Q: The target is 5-hydroxyisourate hydrolase: MKNNPITTHVLDTSLGKPASGITIELLVQQDNKWRLLSSAVTNEDGRITDWQDNTWYQEKVDEQLFGTYKIVFLLEPYWQQQNLTAFYPSVDINFKLEDTRHHHIPLLLSPYGYSTYRGS

The starting nanobody, numbered sequentially rather than by an antibody scheme, is: QLQLVESGGGLVQAGGSMRLSCAASGFTNIVQIGWHRQAPGKQRELVAKILFGRIHYDDSVKGRFTISRDNTKNTVYLQMNSLKVEDTAVYYCAAVEDEDDDERQYWGQGTQVTVSS

The two are predicted to dock like this:
């Protein structure tokens, strides 16, 4: 089986802890429209084990995956569980997959700010 | 053992200056490092940080505080000028390490800063 080519890790930097229970959606751009590929929920370590439907990458050669993607973090339930007011009900991050290396997209999250960057 | 150790806190009069230091040891790849503070009865809040060389300040300290990092790495400083009574807090160093996509945040023990009127 192929390894998951697109991973993430959500770290709550206001608490200094992984952010668990966040629903994440992955979309790919086709004909200037977004098409949902799959979703996942962050575990206790703030990571996803795999996408719920992994056929989008398991049944393709790596070069067929090249394209523009959007990863969407649905944050409102996370804030509500902590009884927090926060600025971001969700965060959308667009990125390009243009080589066959693993693409890691971490989210450093706080109630009124976030940062992301390409991992390894 | 990964460790952050703050120093330089103490008592200072309003309008004065103080410099905090944070020595980081055992870290391999720090992607973000900076300072938070916690006043009595309040939540811990960001003061300043450096993320991949980019500096960010909370609006409440912008223009008065300066964060910097030693060129030899592993030490971060917070120069605090024009101190106000409202700056009284325990100041914590915080670092995010990214080792093989295993992002983790670490805290120091904190150093007390007290600004008297």
């Amino acid at each position: 089986m192929k390894n998951n080519p697109i991973t993430t890790h959500v770290l709550d930097t206001s608490l200094g802890k992984p952010a668990s229970g966040i629903t994440i959606e992955l979309l790919v751009q086709q004909d200037n429209k977004w098409r949902l590929l799959s979703s996942a929920v962050t575990n206790e370590d703030g990571r996803i084990t795999d996408w719920q439907d992994n056929t989008w990458y398991q049944e393709k050669v790596d070069e067929q995956l090249f394209g523009t993607y959007k990863i969407v973090f649905l944050l409102e339930p996370y804030w509500q569980q902590q009884n927090l007011t926060a600025f971001y009900p969700s965060v959308d991050i667009n990125f390009k997959l243009e080589d066959t290396r693993h693409h890691h997209i971490p989210l450093l999250l706080s109630p009124y700010g976030y940062s992301t960057y390409r991992g390894s | 053992q990964l460790q952050l150790v703050e120093s330089g806190g103490g008592l200072v009069q309003a309008g004065g200056s103080m410099r905090l230091s944070c020595a980081a040891s055992g870290f391999t790849n720090i992607v973000q490092i900076g300072w938070h503070r916690q006043a009595p009865g309040k939540q811990r809040e960001l003061v300043a940080k450096i993320l991949f060389g980019r500096i960010h300040y909370d609006d409440s300290v912008k223009g008065r505080f300066t964060i910097s990092r030693d060129n030899t790495k592993n030490t971060v400083y917070l120069q605090m000028n024009s101190l106000k009574v409202e700056d009284t807090a325990v100041y914590y160093c915080a670092a995010v390490e990214d080792e093989d996509d295993d992002e983790r945040q670490y805290w120091g023990q904190g150093t007390q800063v007290t600004v008297s009127s």

A: All structures and binding effects here are computed, not measured, and may be mistaken.

Q: Asp101, in the binder's CDR3, lies against target His104 and Ser120, and hydrogen-bonds to Ser120 and, through its own backbone, to Arg47. True or false: D101V would cost the binder some binding.

A: True, binding is predicted to drop, and valine yields no reliable model of the complex. Its branched, nonpolar side chain probably cannot replace the hydrogen bonds to Ser120.

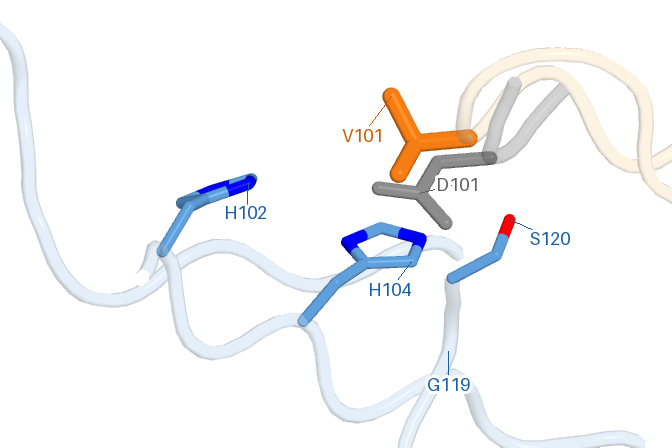
D101V, with the old side chain in gray, the new one in orange, and target His102, His104, Gly119 and Ser120 in blue. Dashes in these pictures mark polar contacts in a single prediction; some don't hold up in repeat predictions, and the text doesn't count them.

Q: Glu103 in CDR3 hydrogen-bonds to target His9 and His104 and rests against His9 and Pro106. Verdict on E103D?

A: Strongly detrimental, by prediction, with the binder's placement left uncertain. Aspartate keeps the charge but is one carbon shorter, which suggests that reach matters here.

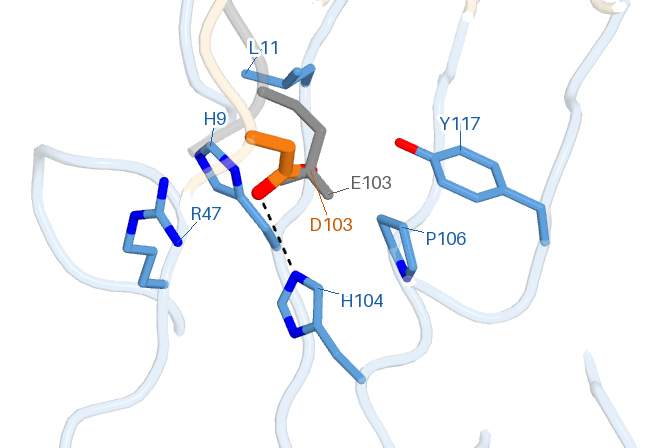
E103D beside target His9, Arg47, His104 and Pro106.

Q: Is binding preserved, improved, or reduced when E103Y replaces that same histidine-contacting glutamate?

A: Reduced, as modelled. No dependable bound structure emerges, so it is only an inference that a rigid ring fits poorly where a flexible chain sits.

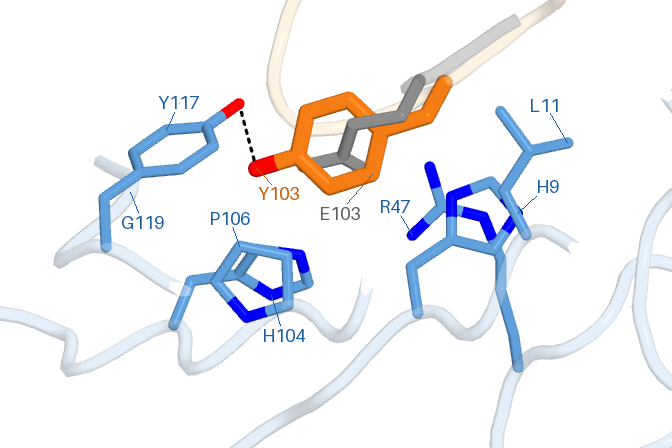
E103Y among target His9, His104, Pro106 and Tyr117.

Q: True or false: D101S, changing the binder's aspartate next to target His104 and Ser120, would weaken binding.

A: False; predicted binding is about the same, and the starting design stays the reference. Serine keeps the His104 contact and the hydrogen bonds to Arg47 and the Ser120 backbone, though it loses the other Ser120 contacts. The negative charge seems dispensable.

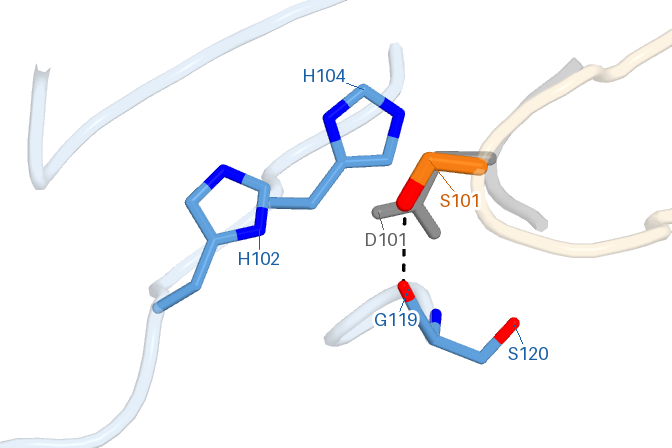
D101S near target His102, His104, Gly119 and Ser120.

Q: Gln105 in CDR3 lies along target loop residue Thr13 and nearby Gly16, hydrogen-bonding to the Thr13 backbone. Verdict on Q105S?

A: Detrimental in the prediction. Serine still meets Gly16 but loses Thr13, probably because it is too short. Binder Val96 also loses its contact with target Leu11.

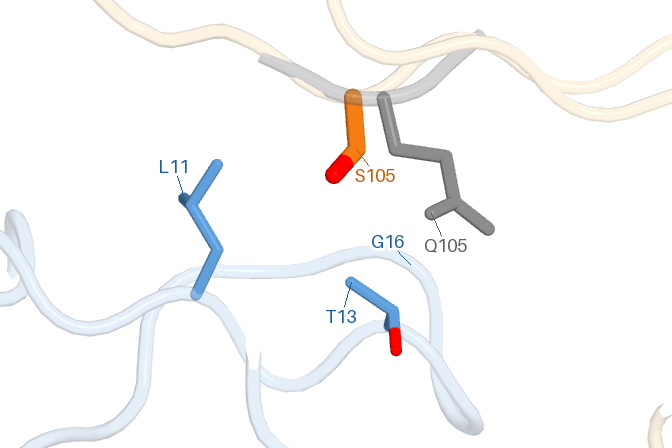
Q105S with target Leu11, Thr13 and Gly16.

Q: Asp98 in CDR3 hydrogen-bonds to target Tyr117. Is binding preserved, improved, or reduced following D98Y?

A: The expectation is reduced binding, with no trustworthy picture of the new contacts. A compact carboxylate is a good acceptor for a tyrosine hydroxyl, and a bulky ring may not reproduce that geometry.

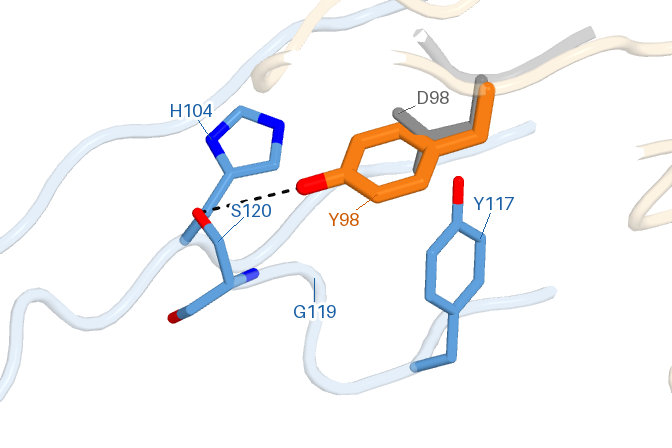
D98Y beside target His104, Tyr117, Gly119 and Ser120.

Q: D101N turns the binder's aspartate that touches target Arg47, His104 and Ser120 into an amide. True or false: it would cost some binding.

A: False; it gains predicted binding, and this variant becomes the reference. Asparagine makes the same contacts, so they don't explain the gain. Perhaps a neutral group is more comfortable beside Ser120, which ends the modelled target chain and may carry a negative charge.

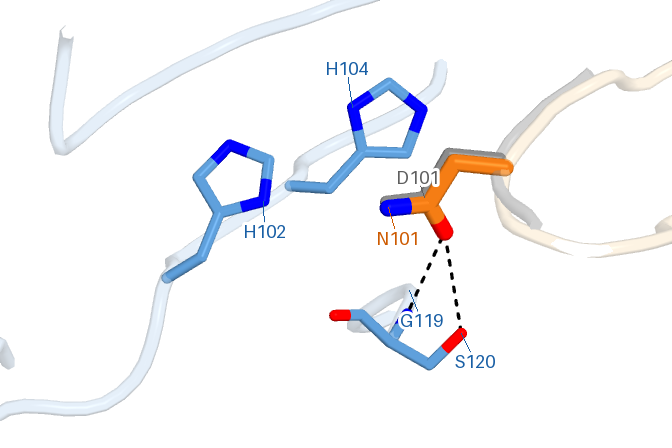
D101N with target His102, His104, Gly119 and Ser120.

Q: In this reference, Val96 in CDR3 sits against Leu11 on a target strand. Verdict on V96A?

A: Severely detrimental, as computed, and no convincing bound arrangement is found. Trimming valine to a methyl group probably removes hydrophobic packing that helps seat the loop.

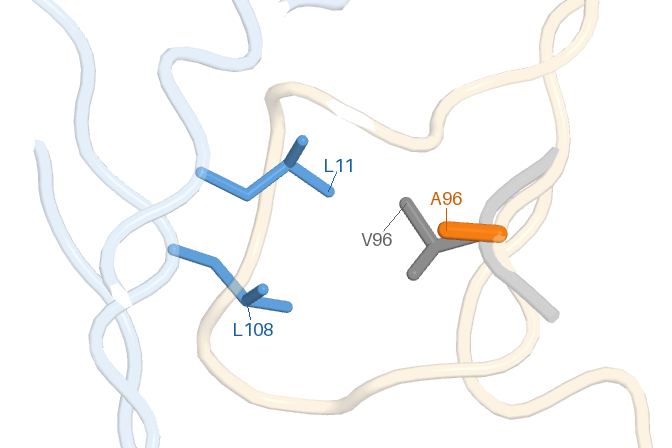
V96A, overlaid on the reference's pose, with target Leu11 and Leu108.

Q: V96M puts a longer side chain at that Leu11 contact. Is binding preserved, improved, or reduced?

A: Greatly reduced in the prediction, again without a credible pose. Since smaller and longer nonpolar residues both fare badly, valine's compact, branched shape seems to be what fits.

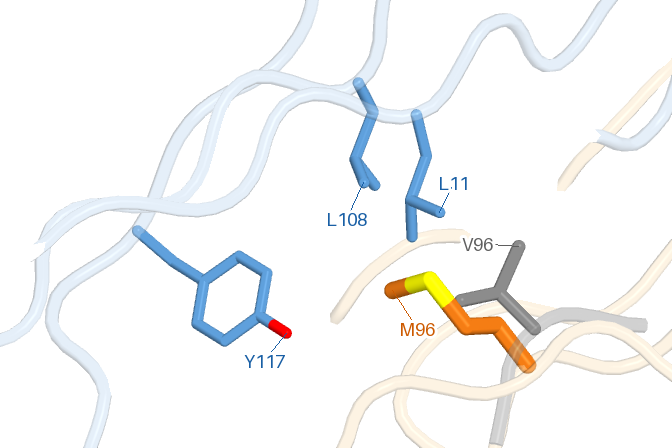
V96M near target Leu11, Leu108 and Tyr117.

Q: True or false: Q105M, replacing the glutamine that hydrogen-bonds to the backbone of target Thr13, would cost binding.

A: True, and the predicted loss is large. Methionine still touches Thr13 and Gly16 but lacks the hydrogen bond. Binder Glu103 gains a backbone hydrogen bond to target His9 and a salt bridge to Arg47, without making up the difference. Glutamine's amide apparently matters as well as its length.

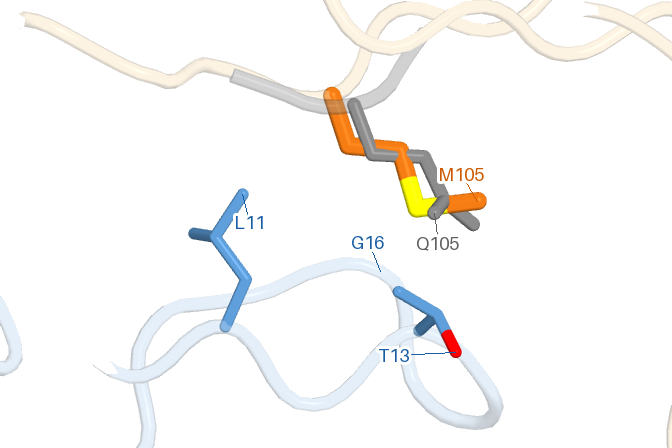
Q105M beside target Leu11, Thr13 and Gly16.

Q: Phe52 in CDR2 leans on target Tyr117. Verdict on F52K?

A: Detrimental to modelled binding. Lysine still contacts Tyr117, and binder Glu103 gains a hydrogen bond to that tyrosine. A flexible, charged chain is probably a poorer partner for this ring than another aromatic ring is.

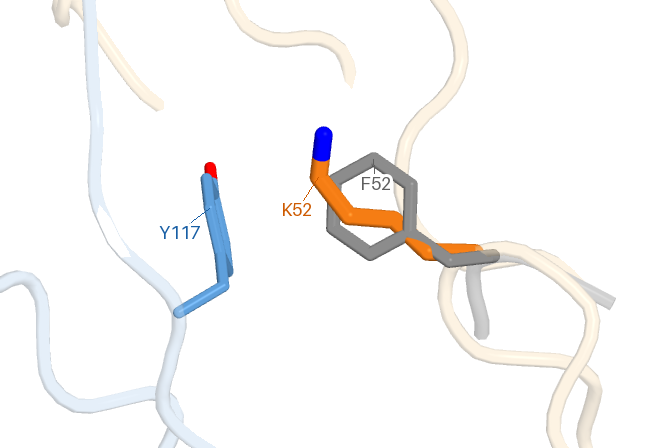
F52K next to target Tyr117.

Q: Arg104 in CDR3 only grazes target Leu11. Is binding preserved, improved, or reduced following R104D?

A: Reduced, by prediction. Aspartate is just as marginal to Leu11, so the contacts offer no explanation. Reversing a charge in an already acidic loop might alter its shape or its electrostatic fit to the target.

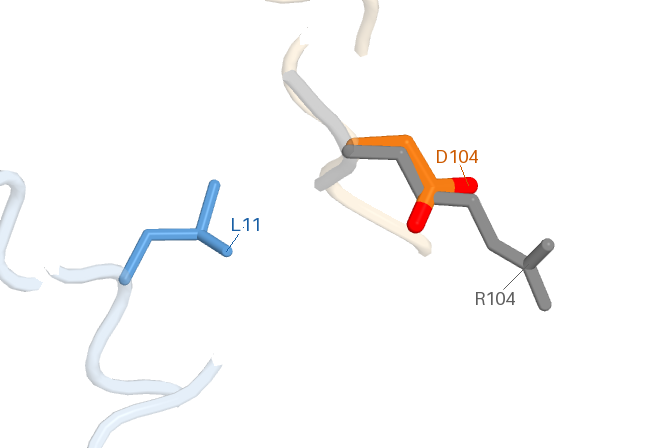
R104D with target Leu11.

Q: Q105T puts threonine where the binder's glutamine meets target Thr13 and Gly16. True or false: binding would suffer.

A: True, computed binding falls sharply, and the binder cannot be placed with confidence. Threonine is polar, but probably too short and branched to reach the Thr13 backbone as glutamine does.

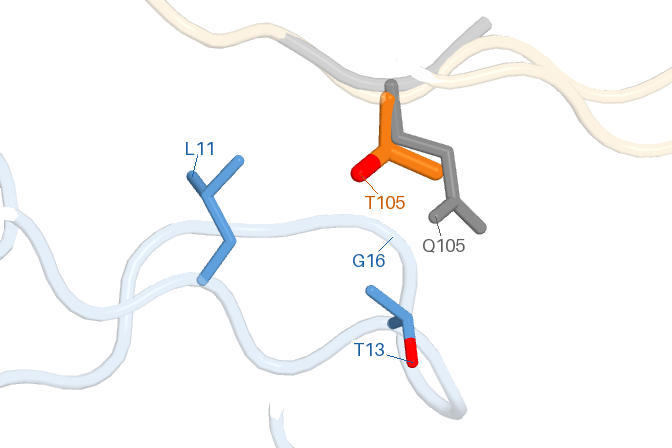
Q105T near target Leu11, Thr13 and Gly16.

Q: Binder Asn101 touches target His104 and hydrogen-bonds to Arg47 and Ser120. Verdict on N101W?

A: Detrimental, as predicted. Tryptophan spreads over target His102, His104, Gly119 and Ser120, and its backbone hydrogen-bonds to Arg47, His104 and Ser120. However, the side-chain hydrogen bonds to Ser120 disappear, as does the bond from binder Asp98 to target Tyr117. The added surface seems not to repay those losses.

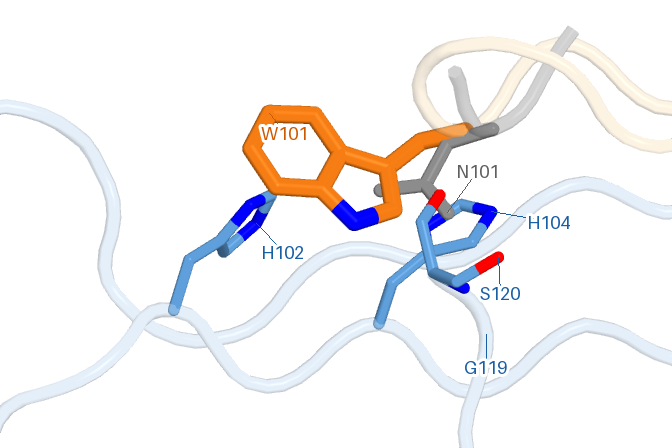
N101W among target His102, His104, Gly119 and Ser120.

Q: Leu51 in CDR2 makes only glancing contact with target Ser115. Is binding preserved, improved, or reduced following L51F?

A: Improved in the prediction, so L51F joins D101N in the reference. Phenylalanine presses against target Leu108, Ser115 and Tyr117, and binder Asn101 picks up a contact with Gly119. The larger ring likely fills space over a mostly nonpolar patch that leucine scarcely reaches.

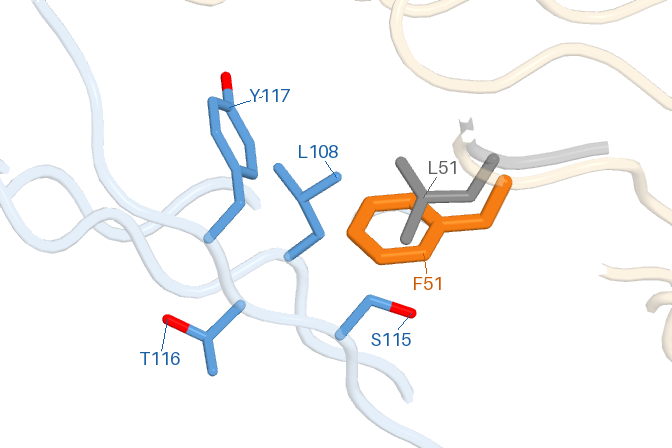
L51F with target Leu108, Ser115, Thr116 and Tyr117.

Q: Binder Glu103 still hydrogen-bonds to target His9 and His104 and touches Pro106. True or false: the mutation E103M would cost some binding.

A: False; modelled binding rises, and the reference takes on E103M. Methionine gives up the side-chain hydrogen bonds but nestles among target His9, Leu11, Pro106, Leu108 and Tyr117, with its backbone hydrogen-bonded to His9. This largely hydrophobic site seems to suit a long, flexible, nonpolar chain. That would also fit the losses with short aspartate and rigid tyrosine, although those come from an earlier reference.

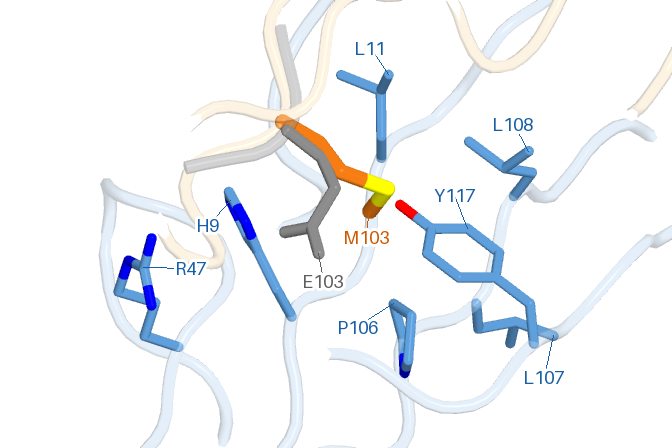
E103M among target His9, Leu11, Pro106, Leu108 and Tyr117.

Q: Q105G removes the binder side chain that lies along target Thr13 and Gly16. What is the verdict?

A: Highly detrimental to predicted binding. Glycine merely brushes target Leu11 and Gly16, and the Thr13 hydrogen bond is gone. New contacts from binder Gln32 to target Leu108 and from binder Met103 to target Val10 do not compensate. Losing the amide is the likely cause, and glycine may also loosen the loop.

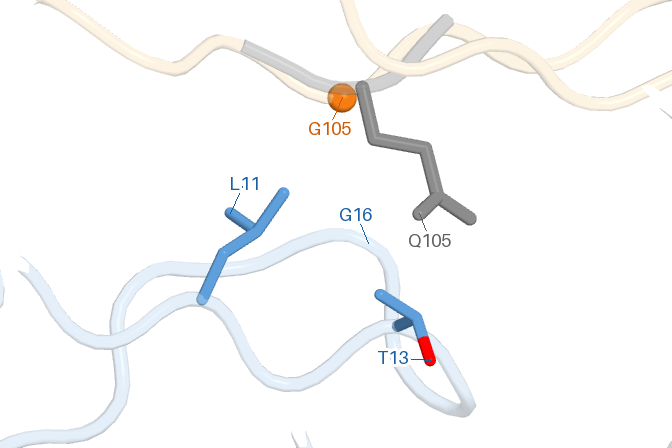
Q105G beside target Leu11, Thr13 and Gly16.

Q: Which variant is best overall?

A: L51F/D101N/E103M, which has a confidently modelled interface and is predicted to bind far better than the start. Its sequence is: QLQLVESGGGLVQAGGSMRLSCAASGFTNIVQIGWHRQAPGKQRELVAKIFFGRIHYDDSVKGRFTISRDNTKNTVYLQMNSLKVEDTAVYYCAAVEDEDNDMRQYWGQGTQVTVSS

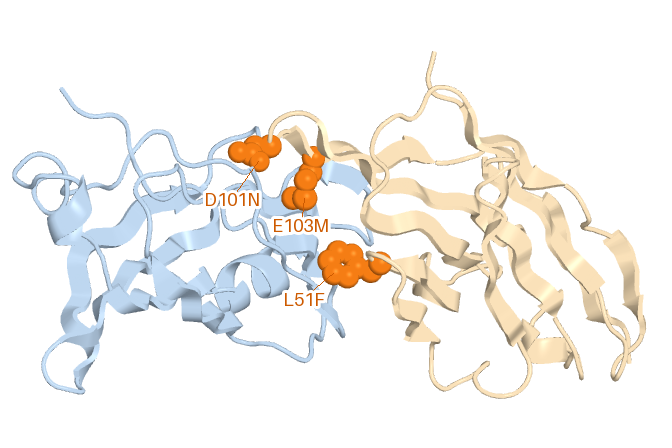
The whole final complex, with the target in pale blue, the binder in pale orange and the side chains that differ from the start as orange spheres.

Q: What does this target want from a binder?

A: The predictions favor well-fitted nonpolar side chains over target Leu11, Pro106, Leu108 and Tyr117. On the binder, that means aromatic rings at 51 and 52, compact valine at 96 and flexible methionine at 103, with Val31 also touching Tyr117.

Around that patch, they favor precisely placed polar groups. Binder Gln105 reaches the backbone of target Thr13 and outperforms serine, threonine, methionine and glycine. Binder Asp98 hydrogen-bonds to Tyr117, and position 101 suits a small polar residue facing Ser120, with asparagine the best of those tried. The final model also has binder Asp102 in a salt bridge with target Arg47, Lys49 hydrogen-bonded to target Ser115, and framework Trp107 against target Gly16, though no variant tests these.

The predictions disfavor resizing binder Val96, losing the amide at 105, a short or bulky aromatic residue at 103, valine or tryptophan at 101, tyrosine at 98 and lysine at 52. They also argue against reversing the charge of Arg104, even though it hardly contacts the target.